# Designing a minibinder around a tryptophan on Cmr5

A tryptophan near the N-terminus is the landmark of this site on Cmr5, a type III-B CRISPR-associated protein from a Deltaproteobacteria bacterium. Its broad indole ring sits on a helix, with aliphatic side chains and other aromatics nearby. Our binder is a 72-residue helical minibinder. All structures here are generated by a model, and all effects on binding are predictions drawn from them, not measurements.

Target sequence: MPDLGQQRAAHAWRCVLQECSKEYTNLAKSAPALIMSNGLMPTLAFYKAKNKEHHQALLKHLLEWLKNRFSEIEKADFAATMKFLHSSESANYRRATEETLELLRWIRQFAPAISGDPAEE

Starting binder: DELRKELLKSLKEFDRLAKEYSATGDEKIYEKIKESEKKTQEIARKIYESQGDYGAIEAVNMMMQAMLNAYQ

Here is the predicted structure of the unmutated complex.
Amino acid sequence: MPDLGQQRAAHAWRCVLQECSKEYTNLAKSAPALIMSNGLMPTLAFYKAKNKEHHQALLKHLLEWLKNRFSEIEKADFAATMKFLHSSESANYRRATEETLELLRWIRQFAPAISGDPAEE
Amino acid sequence: DELRKELLKSLKEFDRLAKEYSATGDEKIYEKIKESEKKTQEIARKIYESQGDYGAIEAVNMMMQAMLNAYQ
Repeated sequence: MPDLGQQRAAHAWRCVLQECSKEYTNLAKSAPALIMSNGLMPTLAFYKAKNKEHHQALLKHLLEWLKNRFSEIEKADFAATMKFLHSSESANYRRATEETLELLRWIRQFAPAISGDPAEE
Repeated sequence: DELRKELLKSLKEFDRLAKEYSATGDEKIYEKIKESEKKTQEIARKIYESQGDYGAIEAVNMMMQAMLNAYQ
């Protein structure tokens, strides 16, 4: 039976095996800094508002992982996730942030192998 | 770019085989997994050699290991 670290890595490779673009890879590279500077909820809201394909893809992947980790989230969608995060105690908000950052570490490692490094032209 | 498309296709095939082996225990599928792993690693090596992507080989090996772990 896979442990949490194995489950997190598996979610990440499934995300990357979906068609990921250089734009998706670049977004995943910048996401941790945005989360650290603005917080998890503002970052998710920003991606939702952009309504570009790569923002929506990364948003979807993060929401799915959070649903996996927090049974209180009713569905893997923006509204349910924000409802949970808005009402959560600081410990749960911090755990959600940590889970998102850990997933992004894997995505950032895997995605360039598939999409190519965005800095390569 | 063509190599990256080949890599994606090869990793998807590896994932499919790993899932099938987990479900069936069929040793013929296990042999196909070994062949798929070798092919995938060869593609990753070509990417490294042609494009200077130092991380491609490590990332591919880690992805294949994550696939095998996911189906235990």

The tryptophan is the target's Trp13. The binder faces the site with helices 1 and 3, and its Arg4 hydrogen-bonds to the backbone of the target's Pro112 and Ala113. A script chooses the substitutions, and each variant is compared with the working design, the best one so far.

## The nonpolar face around Trp13

Q: What happens with L8W and D15M? The binder's Leu8 rests against the target's Leu17 and Ile114, while its Asp15 grazes target Trp13.

A: The variant ranks far worse, and the model cannot place it reliably. An indole may be too bulky for the leucine's space, though either substitution could be responsible.

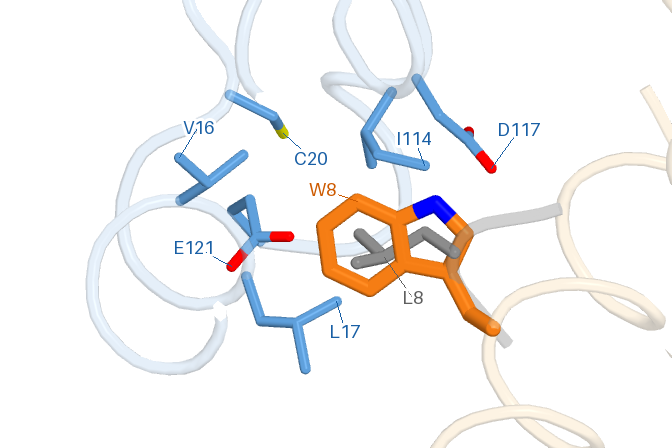
L8W near the target's Leu17, Cys20 and Ile114, with the old side chain in gray, the new one in orange and target residues in blue. Each close-up shows one of several predicted models, with close polar atoms joined by dashes; the text goes by what most predictions agree on, which may be fewer bonds.

Q: How about M62V, M67F and Q72Y? The binder's Met62 lies against target Trp106 and Gln109, its Met67 meets Trp13, and its Gln72 skims the target's Met1, Pro2 and Gln6.

A: This combination is inferior by the score. Val62 keeps target Trp106 and trades Gln109 for Phe110, Phe67 still reaches Trp13, and Tyr72 finds no lasting partner. The rigid replacements may fit less closely than flexible methionines.

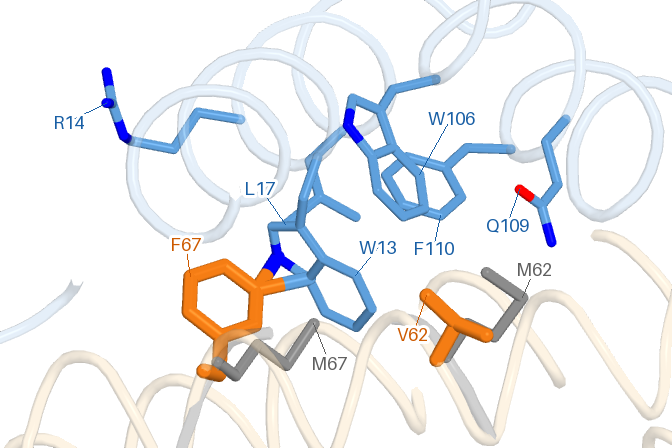
M62V and M67F with the target's Trp13, Trp106, Gln109 and Phe110.

Q: What do M63L and N69H do? The binder's Met63 touches both Trp13 and Phe110 of the target, and its Asn69 leans on target Gln6.

A: The pair ranks far worse, leaving the binder's position uncertain. Leucine is as nonpolar as methionine, but its branch may sit poorly between the rings. The histidine could also be to blame.

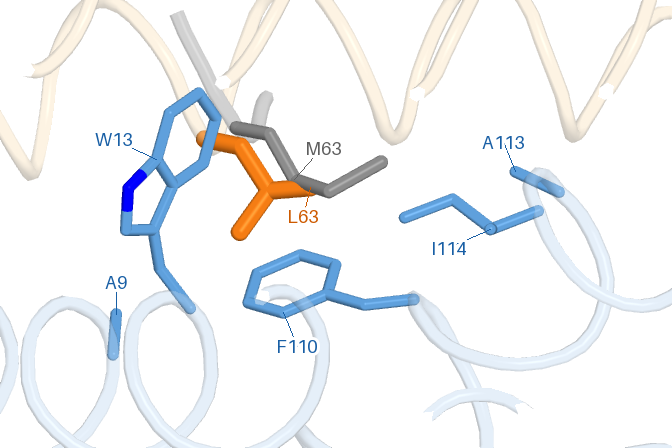
M63L beside the target's Trp13 and Phe110.

Q: And L7Y, Q51S and M67Y? The binder's Leu7 contacts target Ile114, its Gln51 has no regular partner, and its Met67 lies on target Trp13.

A: By the score, this is far inferior. No dependable complex emerges, perhaps because two tyrosines crowd a nonpolar interface and bring hydroxyls that need partners.

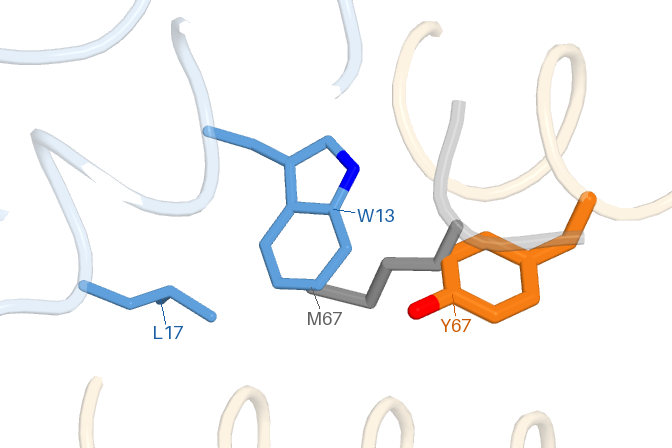
M67Y, overlaid on the earlier design's pose, with the target's Trp13 and Leu17.

Q: What about Q51H with M67E? Of these two binder residues, only Met67 has a steady contact, with target Trp13.

A: It ranks far worse, and the model settles on no clear arrangement. Burying a carboxylate against the indole would cost it its water, which makes M67E the likelier cause.

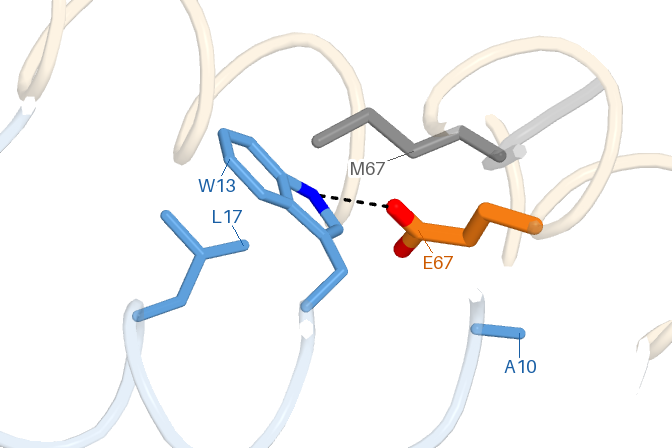
M67E near the target's Ala10, Trp13 and Leu17.

## The rim by Gln6, and the adjoining core

Q: How do D15R, A59Y and N69Q fare? The binder's Asp15 grazes target Trp13, its Ala59 brushes target Gln109, Phe110 and Ala113, and its Asn69 meets target Gln6.

A: Together they are far inferior by the score, with no trustworthy placement. All three side chains grow, so crowding is plausible, but its source is unclear.

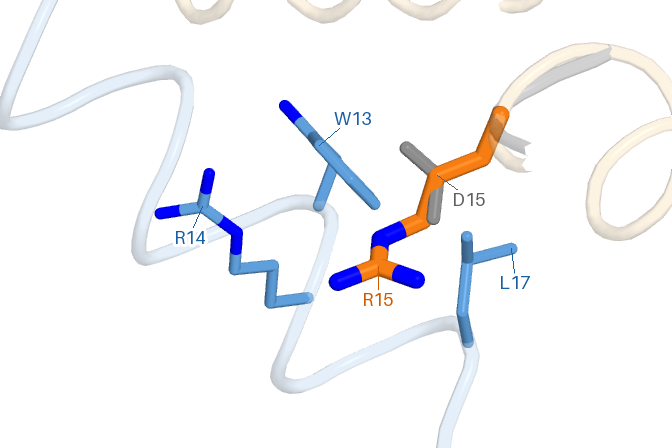
D15R, laid onto the earlier pose, near the target's Trp13, Arg14 and Leu17.

Q: What comes of D15L, N69H and Y71D? The binder's Asp15 and Tyr71 lightly touch target Trp13 and Arg14, respectively, and its Asn69 rests on target Gln6.

A: The variant ranks far worse. An aspartate near the target's arginine looks attractive on paper, but the modelled complex is too uncertain to show any pairing.

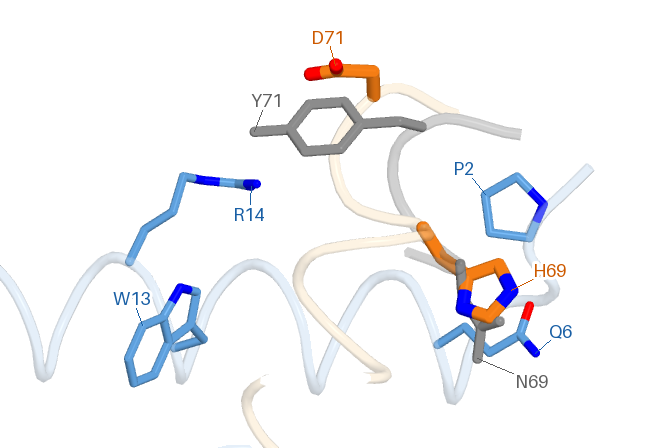
N69H and Y71D with the target's Pro2, Gln6, Trp13 and Arg14.

Q: What if D15K accompanies M63L? The binder's Asp15 sits at the edge of target Trp13, and its Met63 spans target Trp13 and Phe110.

A: The result is far inferior by the score, again without a reliable complex. Leu63 has now fared badly with two different companions, which casts suspicion on it without clearing the lysine.

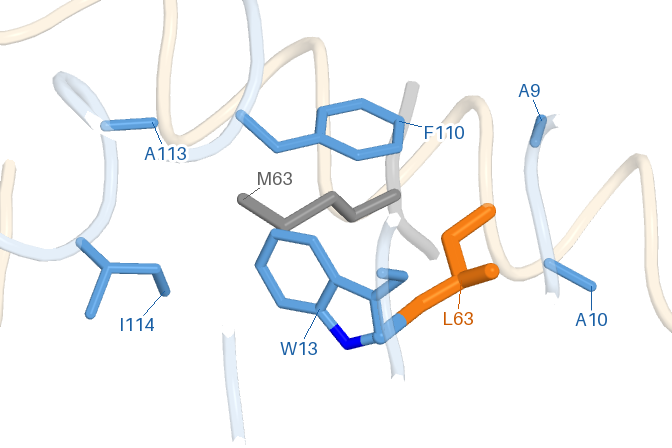
M63L among the target's Ala9, Trp13, Phe110 and Ile114.

Q: Where do L8Y and M67Y land? The binder's Leu8 covers target Leu17 and Ile114, and its Met67 covers target Trp13.

A: They rank far worse, and the binder has no convincing position. Every variant with a ring at either position has lost ground, suggesting limited room, although none tests a ring alone.

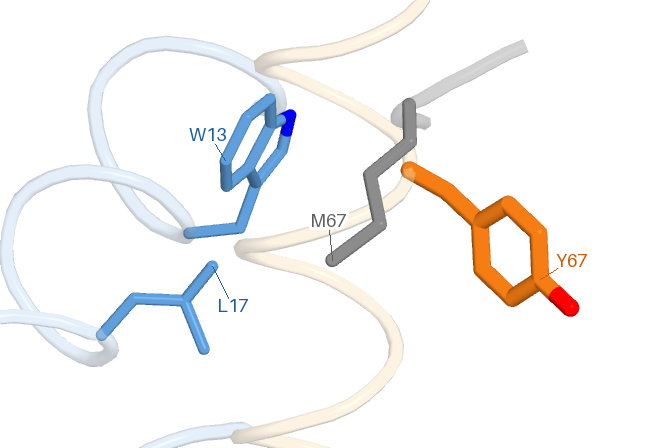
M67Y, superimposed on the earlier pose, beside the target's Trp13 and Leu17.

## The edge by Gln109 and its surroundings

Q: What follows from A59R, N69D and A70S? The binder's Ala59 brushes target Gln109, Phe110 and Ala113. Its Asn69 meets target Gln6, and its Ala70 skims target Pro2, Ala10 and Arg14.

A: This variant ranks far better, and all three substitutions enter the working design. Arg59 hydrogen-bonds to the backbone of target Gln109 and lies along Pro112 and Ala113. Asp69 keeps target Gln6, and Ser70 adds a light touch on Trp13. The binder's Leu7, Met62 and Ala66 lose contact with target Ile114, Trp106 and Ala9, respectively.

Arginine suits such an edge because its long stem covers nonpolar surface while its tip donates hydrogen bonds to backbone carbonyls. That may explain the gain, but the three share the credit.

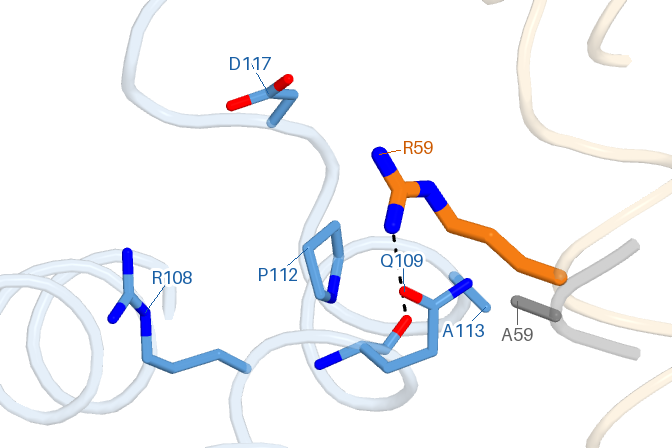
A59R with the target's Gln109, Pro112 and Ala113.

Q: What do A18V and Y54E contribute? Neither the binder's Ala18, in helix 1, nor its loop residue Tyr54 consistently touches the target.

A: The pair is superior by the score and is carried forward. Neither new residue gains a steady contact, and the binder's Leu8 slips off target Cys20. The contacts do not explain this improvement.

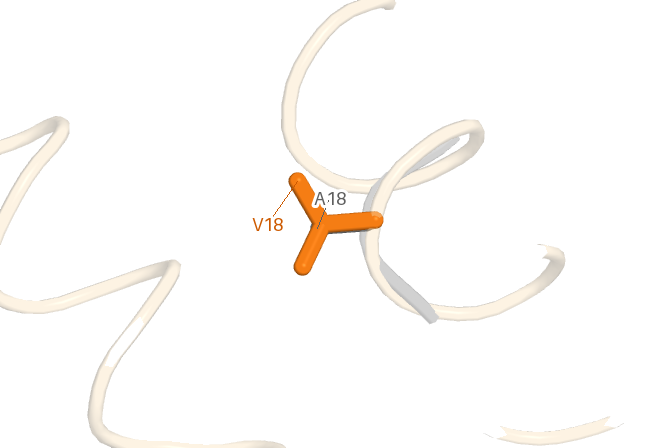
A18V, with no target residue close enough to draw.

Q: What happens with R59K and V60I? The binder's Arg59 bonds to the backbone of target Gln109 and covers Pro112 and Ala113, while its Val60 grazes that same alanine.

A: The variant ranks far worse. Lys59 touches target Gln109 without the hydrogen bond, and Ile60 presses on target Ala113. The binder's Arg4 loses both backbone bonds, and its Leu8 trades target Ile114 for Cys20. A new bond from binder Tyr48 to the target's Ala113 backbone does not rescue the ranking. Charge alone seems insufficient at position 59, though the larger Ile60 may also shift the helices.

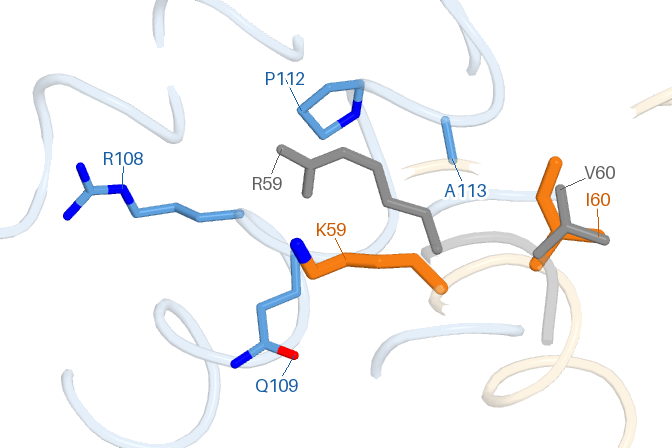
R59K and V60I near the target's Gln109, Pro112 and Ala113.

## The aromatic patch and the helix 1 flank

Q: How about M63I, S70G and Y71N? In the working design's model, binder Met63 contacts target Phe110. Binder Ser70 and Tyr71 both lie against target Trp13, with the serine hydrogen-bonding to it.

A: The set is far inferior by the score and cannot be placed with confidence. It removes a hydroxyl, an aromatic ring and a flexible chain at once, and any of these losses could matter.

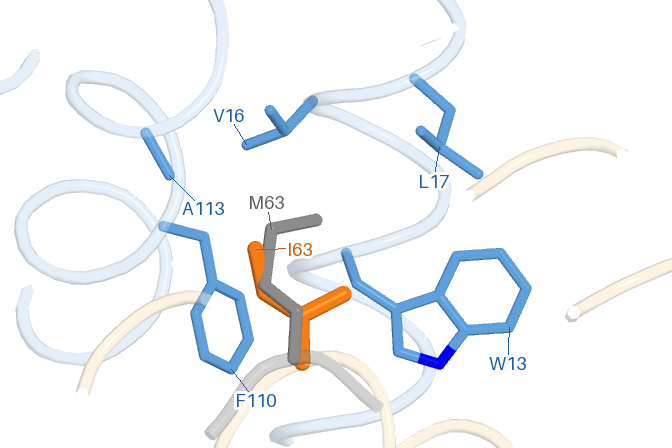
M63I with the target's Trp13, Leu17 and Phe110.

Q: What about L7V and M62F? The binder's Leu7 just reaches target Ala113 and Ile114, and its Met62 rests on target Gln109.

A: This ranks far worse. Val7 keeps the light contacts, while Phe62 spreads across target Trp106, Gln109 and Phe110. Some other contacts appear, but binder Asp15 leaves target Trp13, and binder Arg4 and Arg59 lose their bonds to the target backbone at Ala113 and Gln109. The ring may win local contact at the cost of those anchors.

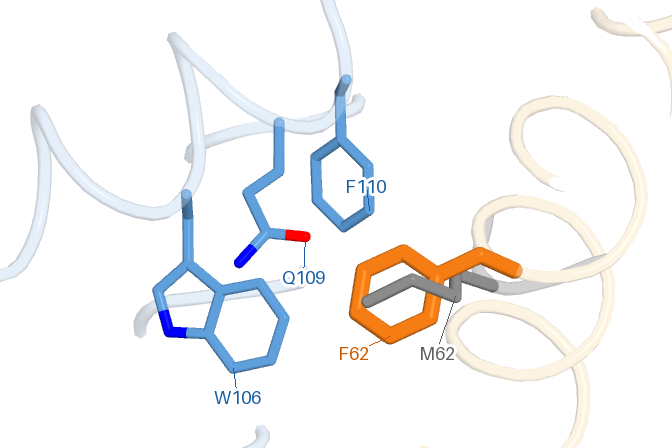
M62F against the target's Trp106, Gln109 and Phe110.

Q: What does A66G do alone? The binder's Ala66 touches target Phe110, and its backbone hydrogen-bonds to target Trp13.

A: Removing this one methyl group makes the design far inferior by the score, with no reliable complex. Glycine probably leaves a gap by the target's phenylalanine, and its flexibility may loosen helix 3.

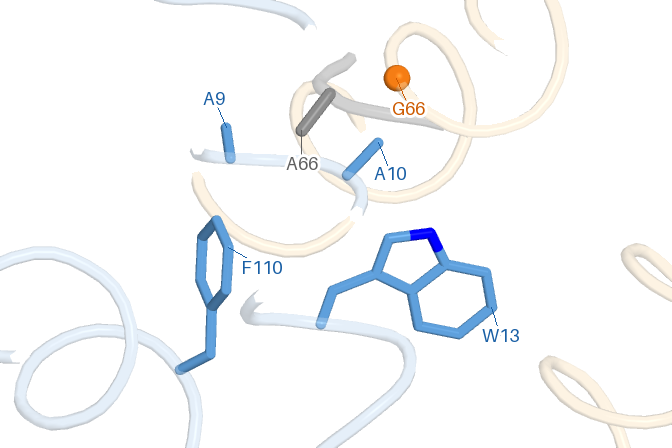
A66G near the target's Ala9, Trp13 and Phe110.

Q: And D15S alone? The binder's Asp15 now sits against target Trp13.

A: It ranks better and joins the working design. Ser15 keeps the contact, binder Tyr71 gains a hydrogen bond to target Arg14, and binder Ala66 loses its backbone bond to Trp13. A small, neutral group is probably easier to accommodate beside the indole than a carboxylate. That fits the poor showing of methionine, arginine, leucine and lysine here, although each had company.

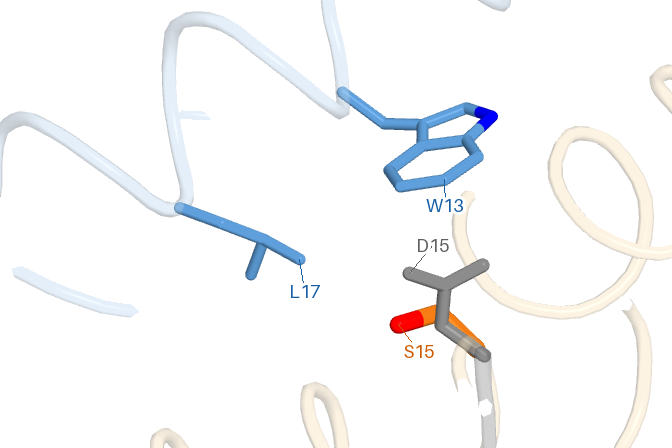
D15S beside the target's Trp13 and Leu17.

Q: What is the effect of L11V? The binder's Leu11 makes only glancing contact with target Leu17 and Ile114.

A: The variant is inferior by the score. Val11 settles against target Leu17, but binder Leu8 loses that partner. The hydrogen bonds to the target's Pro112 and Ala113 backbone pass from binder Arg4 to Tyr48. Leucine may act as a spacer that positions helix 1.

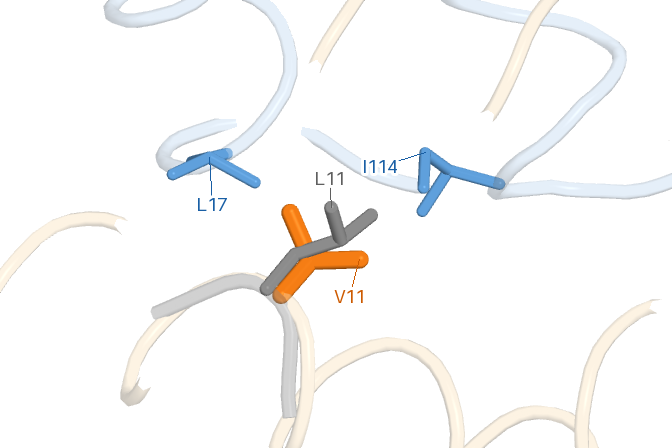
L11V with the target's Leu17 and Ile114.

Q: What comes of L8V, M62A and M63I? The binder's Leu8 contacts target Leu17, Cys20 and Ile114. Its Met62 meets target Gln109, and its Met63 meets target Trp13 and Phe110.

A: The trio ranks far worse, and the binder's placement becomes uncertain. Shortening all three side chains plausibly leaves gaps along both helices.

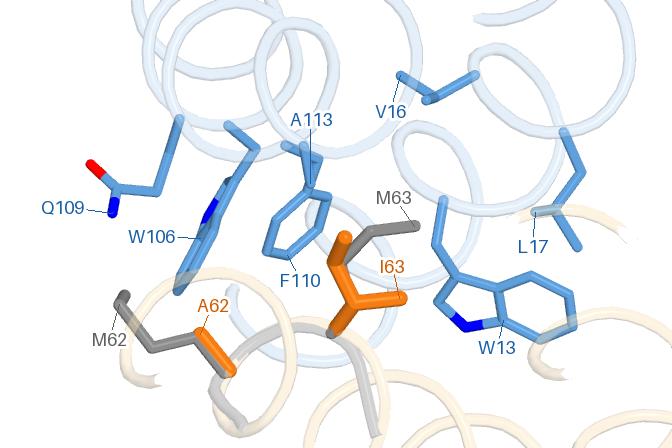
M63I and M62A, overlaid on the earlier pose, with the target's Trp13, Trp106, Gln109 and Phe110.

## What Cmr5 asks of a binder

The best design carries D15S, A18V, Y54E, A59R, N69D and A70S. It ranks far better than the start, and its interface is predicted with confidence.

Final binder: DELRKELLKSLKEFSRLVKEYSATGDEKIYEKIKESEKKTQEIARKIYESQGDEGAIERVNMMMQAMLDSYQ

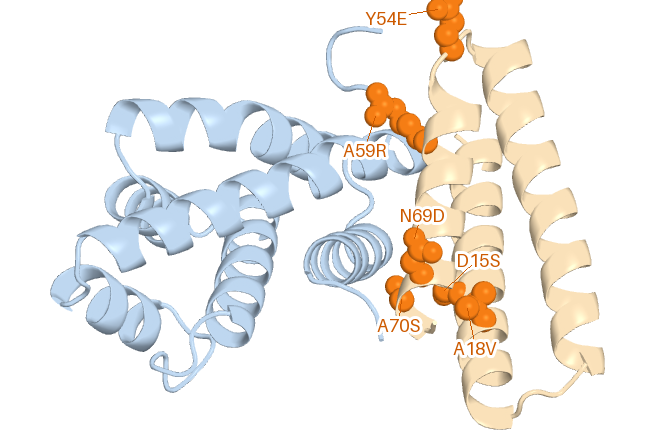
The final complex, with the target pale blue, the binder pale orange and side chains that differ from the start as orange spheres.

The predictions favor flexible nonpolar side chains over the target's Trp13, Leu17 and Phe110, supplied by binder Met63 and Met67, with Ala66 fitted against the phenylalanine. They also favor keeping binder Met62 by target Gln109, and binder leucines 7, 8 and 11 along the patch formed by target Leu17 and Ile114.

Around that core, they favor polar groups. Binder Arg4 and Arg59 anchor to the target backbone at Gln109, Pro112 and Ala113. Small serines at binder positions 15 and 70 flank target Trp13. Binder Tyr71 bonds to target Arg14, while binder Asp69 and Gln72 meet target Gln6. One possible weakness remains untested: binder Asp53 sits close to the like-charged target Asp117.

The clearest things to avoid, each tested alone, are glycine at binder position 66 and valine at 11. Combined variants also argue against rings at 7, 8, 62 and 67, branched residues at 63, a charge at 67, and large side chains at 15. Added contact looks like a poor trade when the arginines lose their backbone bonds.